The target is the immunity protein Imm1 from Pseudonocardiaceae.

Target sequence: MTLQAQFWVHEQGQPPREQTVELADADDVRAFIKTLADEQVGDALLTHTRRPRVETLIPDEDSPGQFLTTPDHSVIVGVHGRRGAISYRGADGHHAEPVHLYSHGEEPDHPVVYETDEFPPRCELPVESVTQALIEFLETAARPLSITWQPGVDPT

Starting binder sequence: MEEFEAIKEAIIKFLERNGSSDYAEDVEEAVDAIFEGNLEKVQEVIEQMKDDEDVLEALAIVLKKLINDPSLDPKTKRKLKMVKKEINKILEKN

Backbone model:
């Protein structure tokens, strides 16, 4: 069982370069967090390989009559210096509806953008807590419970 | 990939109706690159259009609709968000 992480590396004067890595254990997660702390990297999309897959509306060109599938969840994680944040979207335990939740810490008092998504105020945790939450996610395939979560601020 | 082709055709027709036919091949190439995940090619095409704000604004509107489509997978939505971010960066300079 692994986490699959997708992110872009930004070099000045170059198009973003896509990277995909698999995280198989806690040491991989720790190395990945160091990668996210690099200013050339913004945020990352993580999915767990043990989670169920659901169909999209995108036809599979290699399998006529079938649709591409995607995991029933997604996680976005970002790191700035010694703090970071996590979002979780998708299926969550026994709940009838998918959730969309963000980490809840004490800082900062304004929204945060690492790259693709806007995180609500007070979304950031010590990077050590982010790291442990991702290790829990790897080990359990479930939304980490070692951190506190908050709903997003959806403008609609 | 019939739904992606329909989305591609709708984008191209929208741009043609708004007097942007000079960029039709470039827009088709950019749309194909978006769905192939080739952000390098997308960025190259967008840079070629940077002086035509009407075309870029129209493309940004379509991307916003796709980003909000619940039927698209998260990885595709991330790529669309990155493209929209590049477009907005160009539009801010103008």
């Amino acid at each position: 069982m692994t986490l699959q992480a997708q992110f872009w590396v930004h070099e000045q004067g170059q198009p973003p370069r896509e990277q995909t890595v698999e995280l198989a254990d806690a040491d991989d997660v720790r190395a990945f967090i160091k990668t996210l702390a690099d200013e050339q990297v913004g945020d990352a999309l993580l999915t767990h390989t043990r989670r169920p897959r659901v169909e999209t509306l995108i036809p599979d060109e290699d399998s006529p009559g079938q649709f591409l599938t995607t995991p029933d969840h997604s996680v976005i994680v970002g790191v700035h210096g010694r703090r970071g944040a996590i979002s979780y979207r998708g299926a969550d335990g026994h709940h009838a509806e998918p959730v969309h939740l963000y980490s809840h810490g004490e800082e900062p008092d304004h929204p945060v953008v690492y790259e693709t998504d806007e995180f609500p105020p007070r979304c950031e945790l010590p990077v050590e807590s982010v790291t442990q939450a991702l290790i829990e996610f790897l080990e359990t395939a479930a939304r980490p419970l070692s951190i506190t979560w908050q709903p997003g601020v959806d403008p609609t | 990939m019939e739904e992606f082709e329909a989305i591609k055709e709708a984008i191209i027709k929208f741009l043609e109706r708004n007097g942007s036919s000079d960029y039709a091949e470039d827009v088709e190439e950019a749309v194909d690159a978006i769905f192939e995940g080739n952000l390098e090619k997308v960025q190259e095409v967008i840079e070629q259009m940077k002086d035509d704000e009407d075309v870029l604004e129209a493309l940004a509107i379509v991307l916003k609709k796709l980003i909000n489509d619940p039927s698209l997978d998260p990885k595709t939505k991330r790529k669309l968000k990155m493209v929209k971010k590049e477009i907005n960066k160009i539009l801010e300079k103008n």

All structures and outcomes described here were predicted by computation, and none was tested experimentally.

## Round 1: Glu2 and Lys81

The binder received isoleucine in place of Glu2, which grazed target Pro59, and methionine in place of Lys81, which lay against target Thr116 and formed a salt bridge with Asp117. Predicted binding was reduced, so the starting design remained the baseline. No reliable pose emerged, possibly because methionine could not pair with the aspartate.

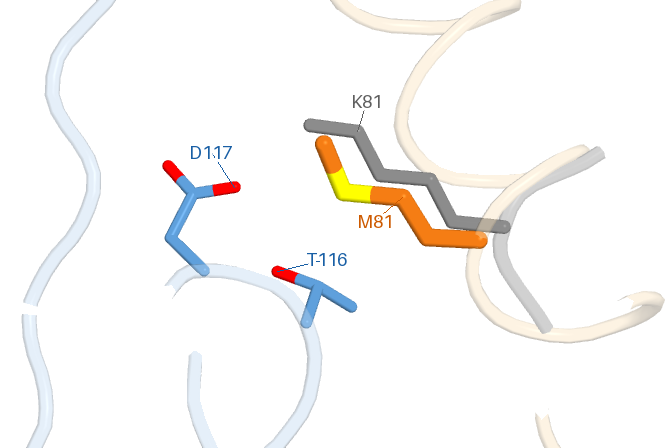
Methionine (orange) in place of binder Lys81 (gray), with target Thr116 and Asp117 (blue). Throughout, dashed lines are the polar contacts of just the one model drawn; some don't hold up in repeat predictions, and the text doesn't count them.

## Round 2: Leu39 and Ser71

Methionine went in place of Leu39, which touched target Trp8, and tyrosine in place of Ser71, a loop residue against target Leu57. The pair ranked higher and became the baseline. Met39 now met target Pro16, while Tyr71 spread across target Glu55, Thr56 and Leu57. The ring probably buried more surface than serine could, though either mutation may have helped.

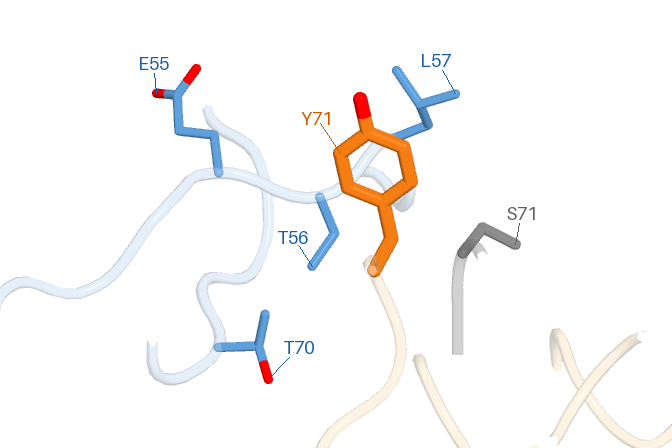
Tyrosine in place of binder Ser71, with target Glu55, Thr56, Leu57 and Thr70.

## Round 3: Glu3 and Met82

This round tried histidine in place of Glu3, which brushed target Ile58 and Leu68, and alanine in place of Met82, which rested on target Trp8, Glu115 and Thr116. The calculation strongly disfavored the variant, and the baseline stood. No dependable complex was predicted; shortening Met82 plausibly removed nonpolar cover from the tryptophan.

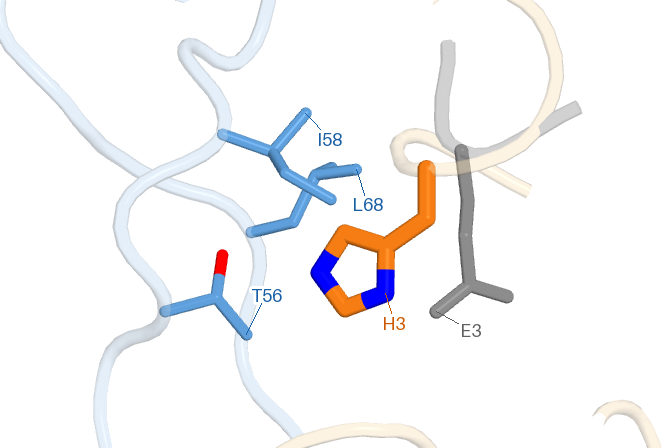
Histidine in place of binder Glu3, overlaid on the earlier pose, with target Thr56, Ile58 and Leu68.

## Round 4: Glu2 and Met82

Leucine in place of Glu2 accompanied glutamine in place of Met82. Glu2 had sat near the target's acidic Asp60, Glu61 and Asp62, hydrogen-bonding to the Glu61 backbone, while Met82 lay on target Trp8. The variant ranked far lower and was dropped. Its placement was uncertain. Any relief of charge repulsion may have been outweighed by putting a polar amide beside the tryptophan.

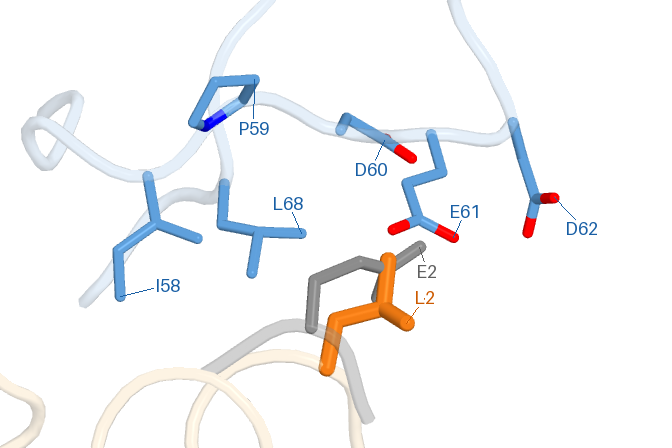
Leucine in place of binder Glu2, with target Ile58 through Asp62 and Leu68.

## Round 5: Tyr71 and Lys81

The mutations were phenylalanine in place of Tyr71, which lay along target Glu55 through Leu57, and asparagine in place of Lys81, the partner of target Asp117. Predicted binding was greatly reduced, and neither was kept. No convincing pose was found. As in round 1, the lost positive charge was a likely cause, although the tyrosine hydroxyl may also have mattered.

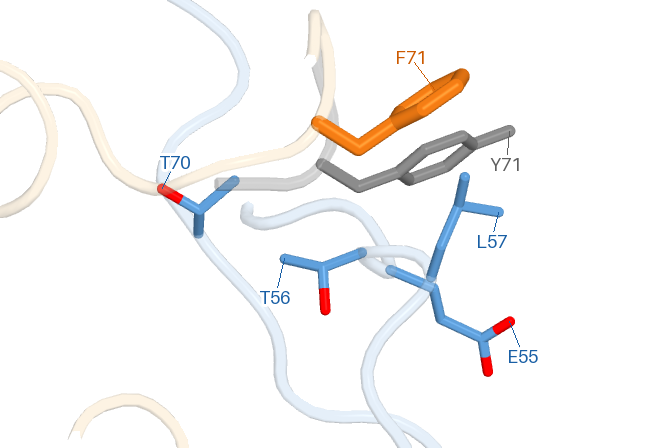
Phenylalanine in place of binder Tyr71, with target Glu55, Thr56, Leu57 and Thr70.

## Round 6: Pro74 and Arg78

The binder's fifth helix took leucine in place of Pro74 and valine in place of Arg78. Pro74 had touched target Leu45, Pro71 and Ser74. Arg78 had paired with target Asp43, hydrogen-bonded to Gln6 and Thr116, and leaned on Trp8, Ala44, Leu45 and Ile76. This design ranked far worse and was discarded. It could not be placed reliably, probably because valine lacks arginine's reach, charge and side-chain hydrogen bonding.

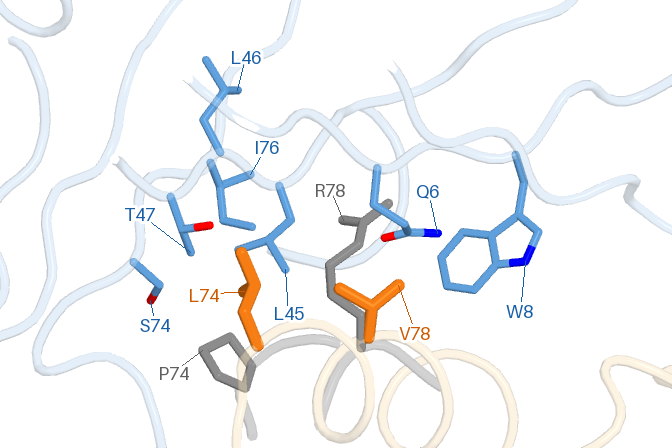
Valine in place of binder Arg78 and leucine in place of Pro74, overlaid on the earlier pose, with target Gln6, Trp8, Leu45, Ser74 and Ile76.

## Round 7: Asn68 and Pro74

Next came tyrosine in place of Asn68, in the fourth helix and just within reach of target Arg89, and isoleucine in place of Pro74, against target Leu45. The pair was heavily disfavored, leaving the baseline intact. With no trustworthy pose, crowding by a larger, branched residue at binder position 74 was only a possible explanation.

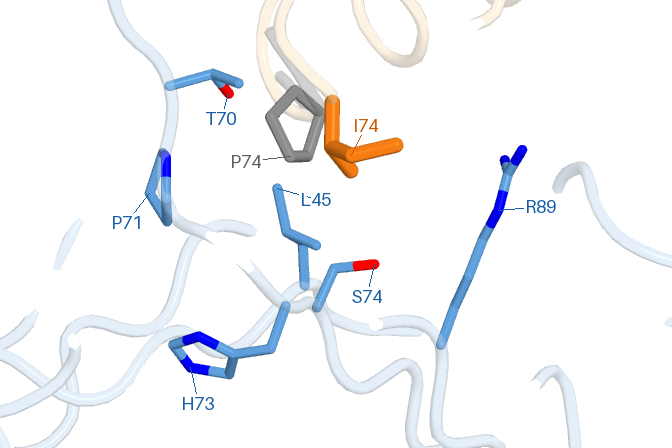
Isoleucine in place of binder Pro74, with target Leu45, Pro71 and Ser74 among its neighbors.

## Round 8: Asn68 and Arg78

Tryptophan in place of Asn68, near target Arg89, was combined with valine in place of Arg78, which engaged target Gln6, Asp43 and Thr116. The result ranked much lower and was set aside. Again no clear binding mode appeared. The mutation shared with round 6 pointed toward loss of the arginine, though it was never tested alone.

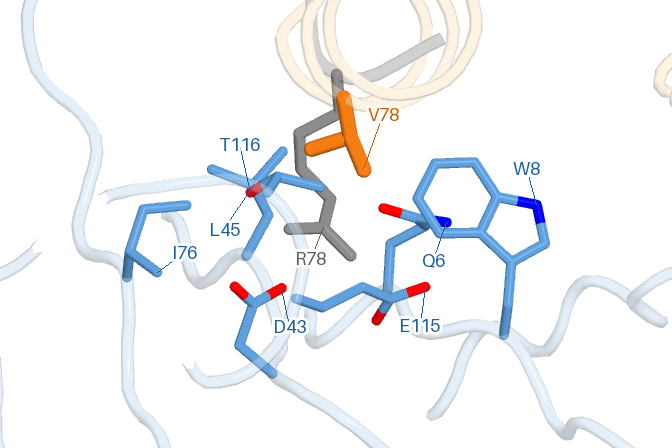
Valine in place of binder Arg78, overlaid on the earlier pose, with target Gln6, Trp8, Asp43 and Thr116.

## Round 9: Glu3 and Asp73

Aspartate went in place of Glu3, which skimmed target Ile58 and Leu68, and tyrosine in place of Asp73, a loop residue lightly touching target Arg53, Thr70 and Pro71. Predicted binding was sharply reduced, and the baseline held. The variant had no reliable pose, and such faint original contacts did not explain so large a loss.

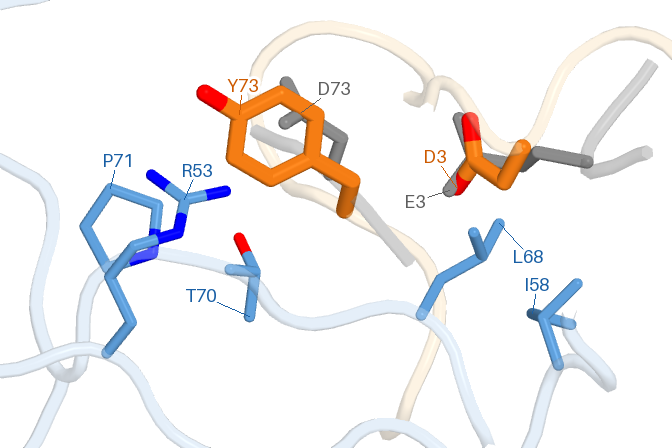
Tyrosine in place of binder Asp73 and aspartate in place of Glu3, with target Arg53, Ile58, Leu68, Thr70 and Pro71.

## Round 10: Ala6 and Glu40

The first helix received phenylalanine in place of Ala6, which scarcely reached target Ile58, and the third received glutamine in place of Glu40, which rested on target Pro15. The calculation favored the pair, and both were carried forward. Phe6 settled against Ile58, while Gln40 kept the proline contact. Fuller hydrophobic packing was a likely reason, though removing a negative charge could also have contributed.

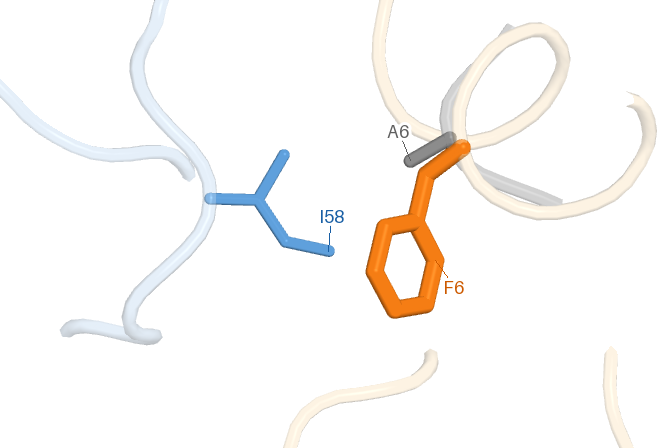
Phenylalanine in place of binder Ala6, with target Ile58.

## Round 11: Glu9 and Lys79

Lysine was put in place of Glu9, which had no persistent target contact, and arginine in place of Lys79, which touched target Trp8 and paired with Glu18. Predicted binding improved, giving a new baseline. Lys9 formed a salt bridge with target Glu61, and Arg79 retained the one with Glu18. Elsewhere, binder Gln43 reached target Pro15, binder Tyr71 met target Ile58, and binder Asp73 paired with target Arg53. The charge reversal plausibly suited the target's acidic loop, but its share was not isolated.

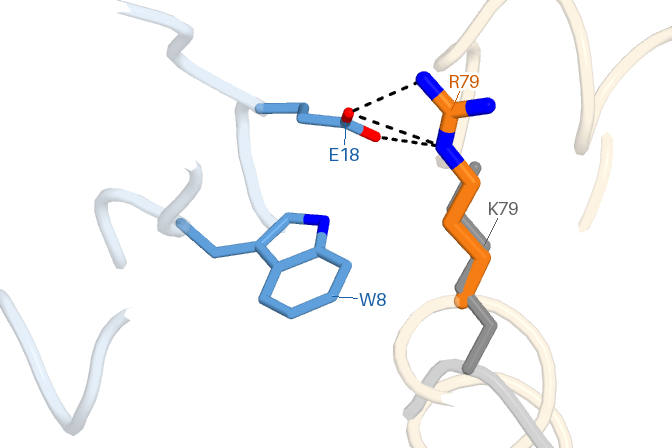
Arginine in place of binder Lys79, with target Trp8 and Glu18.

## Round 12: Asp54 and Asn88

Glutamate went in place of both Asp54 and Asn88, in the binder's fourth and fifth helices; neither had consistently touched the target. Predicted binding was essentially unchanged, and the baseline was retained. The glutamates made no lasting contact either, which probably explained the small effect.

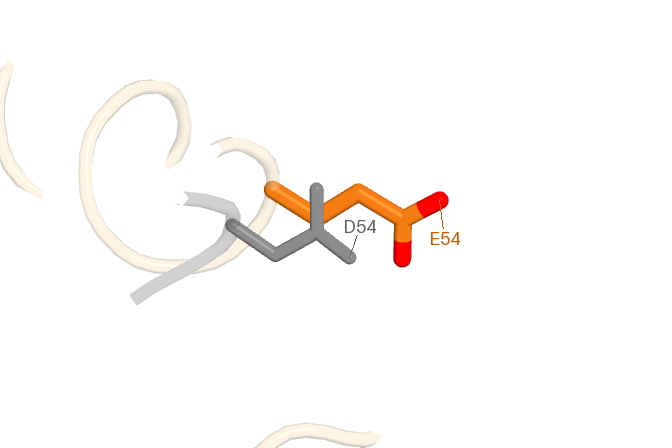
Glutamate in place of binder Asp54, with no target residue near enough to show.

## Round 13: Glu3 and Gly37

Leucine was tried in place of Glu3, by now resting on target Leu68, and in place of Gly37, a loop residue grazing target Glu18. The variant ranked far below the baseline and was not adopted. No credible pose resulted. The binder's loop may have needed glycine's backbone freedom, although Leu3 could also have been responsible.

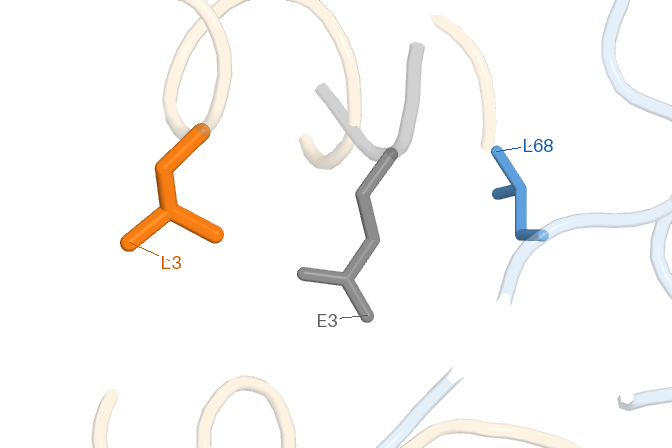
Leucine in place of binder Glu3, overlaid on the earlier pose, with target Leu68.

## Round 14: Gln40 and Leu72

The binder took valine in place of Gln40, which lay on target Pro15, and tyrosine in place of Leu72, in marginal contact with target Ile58 and Thr70. Strongly disfavored by the calculation, the pair was dropped. Val40 still touched Pro15, and Tyr72 packed against Ile58, but binder Tyr71 lost its contact there. The neighboring rings may have competed, though this hardly explained the size of the loss.

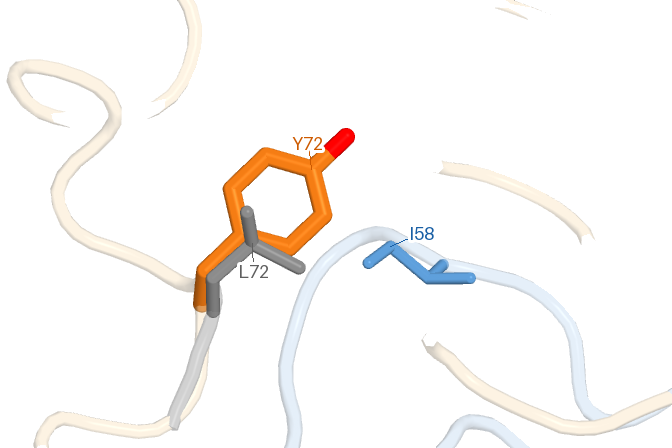
Tyrosine in place of binder Leu72, with target Ile58.

## Round 15: Glu3 and Pro74

Methionine in place of Glu3, which touched target Leu68, came with alanine in place of Pro74, which touched target Leu45, Pro71 and Ser74. The design ranked better and became the baseline. Met3 spanned target Ile58 and Leu68, while Ala74 kept only Leu45. Binder Met1 gained contact with target Asp60 and Glu61, and binder Glu2 was no longer close to the like-charged Asp60, although binder Asp73 lost its salt bridge. A flexible nonpolar chain probably suited the hydrophobic patch, but the two mutations' effects were not separated.

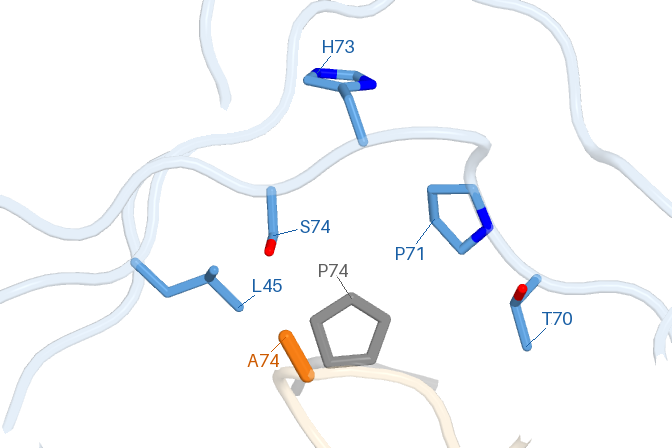
Alanine in place of binder Pro74, with target Leu45, Thr70, Pro71, His73 and Ser74.

## The resulting design

The best design combined the mutations of rounds 2, 10, 11 and 15. It ranked far higher than the start, and its interface was predicted with confidence.

Final binder sequence: MEMFEFIKKAIIKFLERNGSSDYAEDVEEAVDAIFEGNMQKVQEVIEQMKDDEDVLEALAIVLKKLINDPYLDAKTKRRLKMVKKEINKILEKN

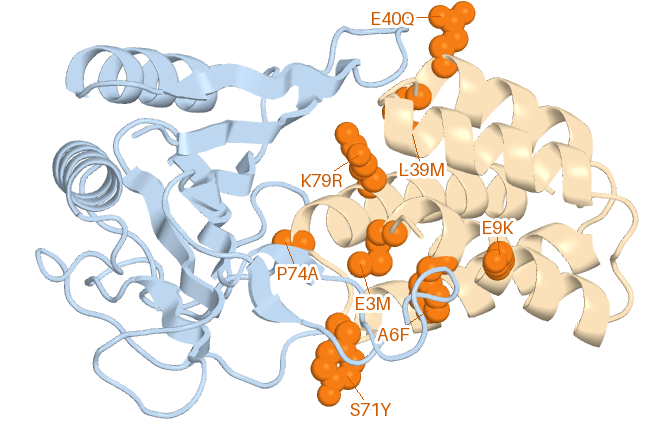
The final complex, with the target pale blue, the binder pale orange and side chains that differ from the start as orange spheres.

## What the predictions favored

The predictions favored a fifth helix with long, basic side chains: binder Arg78, Arg79 and Lys81 paired with target Asp43, Glu18 and Asp117, respectively. Arg78 also hydrogen-bonded to target Gln6 and Thr116, while the binder's nonpolar Met82 covered target Trp8.

Around target Leu57, Ile58 and Leu68, the favored designs offered hydrophobic or aromatic residues at binder positions 3, 6 and 71, with a positive charge at position 9 facing target Glu61. Binder Met39, Gln40 and Gln43 supplied packing against target Pro15 and Pro16.

Every variant that replaced binder Arg78, Lys81 or Met82 was disfavored. So were those with leucine or isoleucine at binder position 74, aromatic rings at 68, 72 or 73, or leucine in place of Gly37. Because mutations always came in pairs, these cautions remained inferences, firmest where a position recurred with different partners.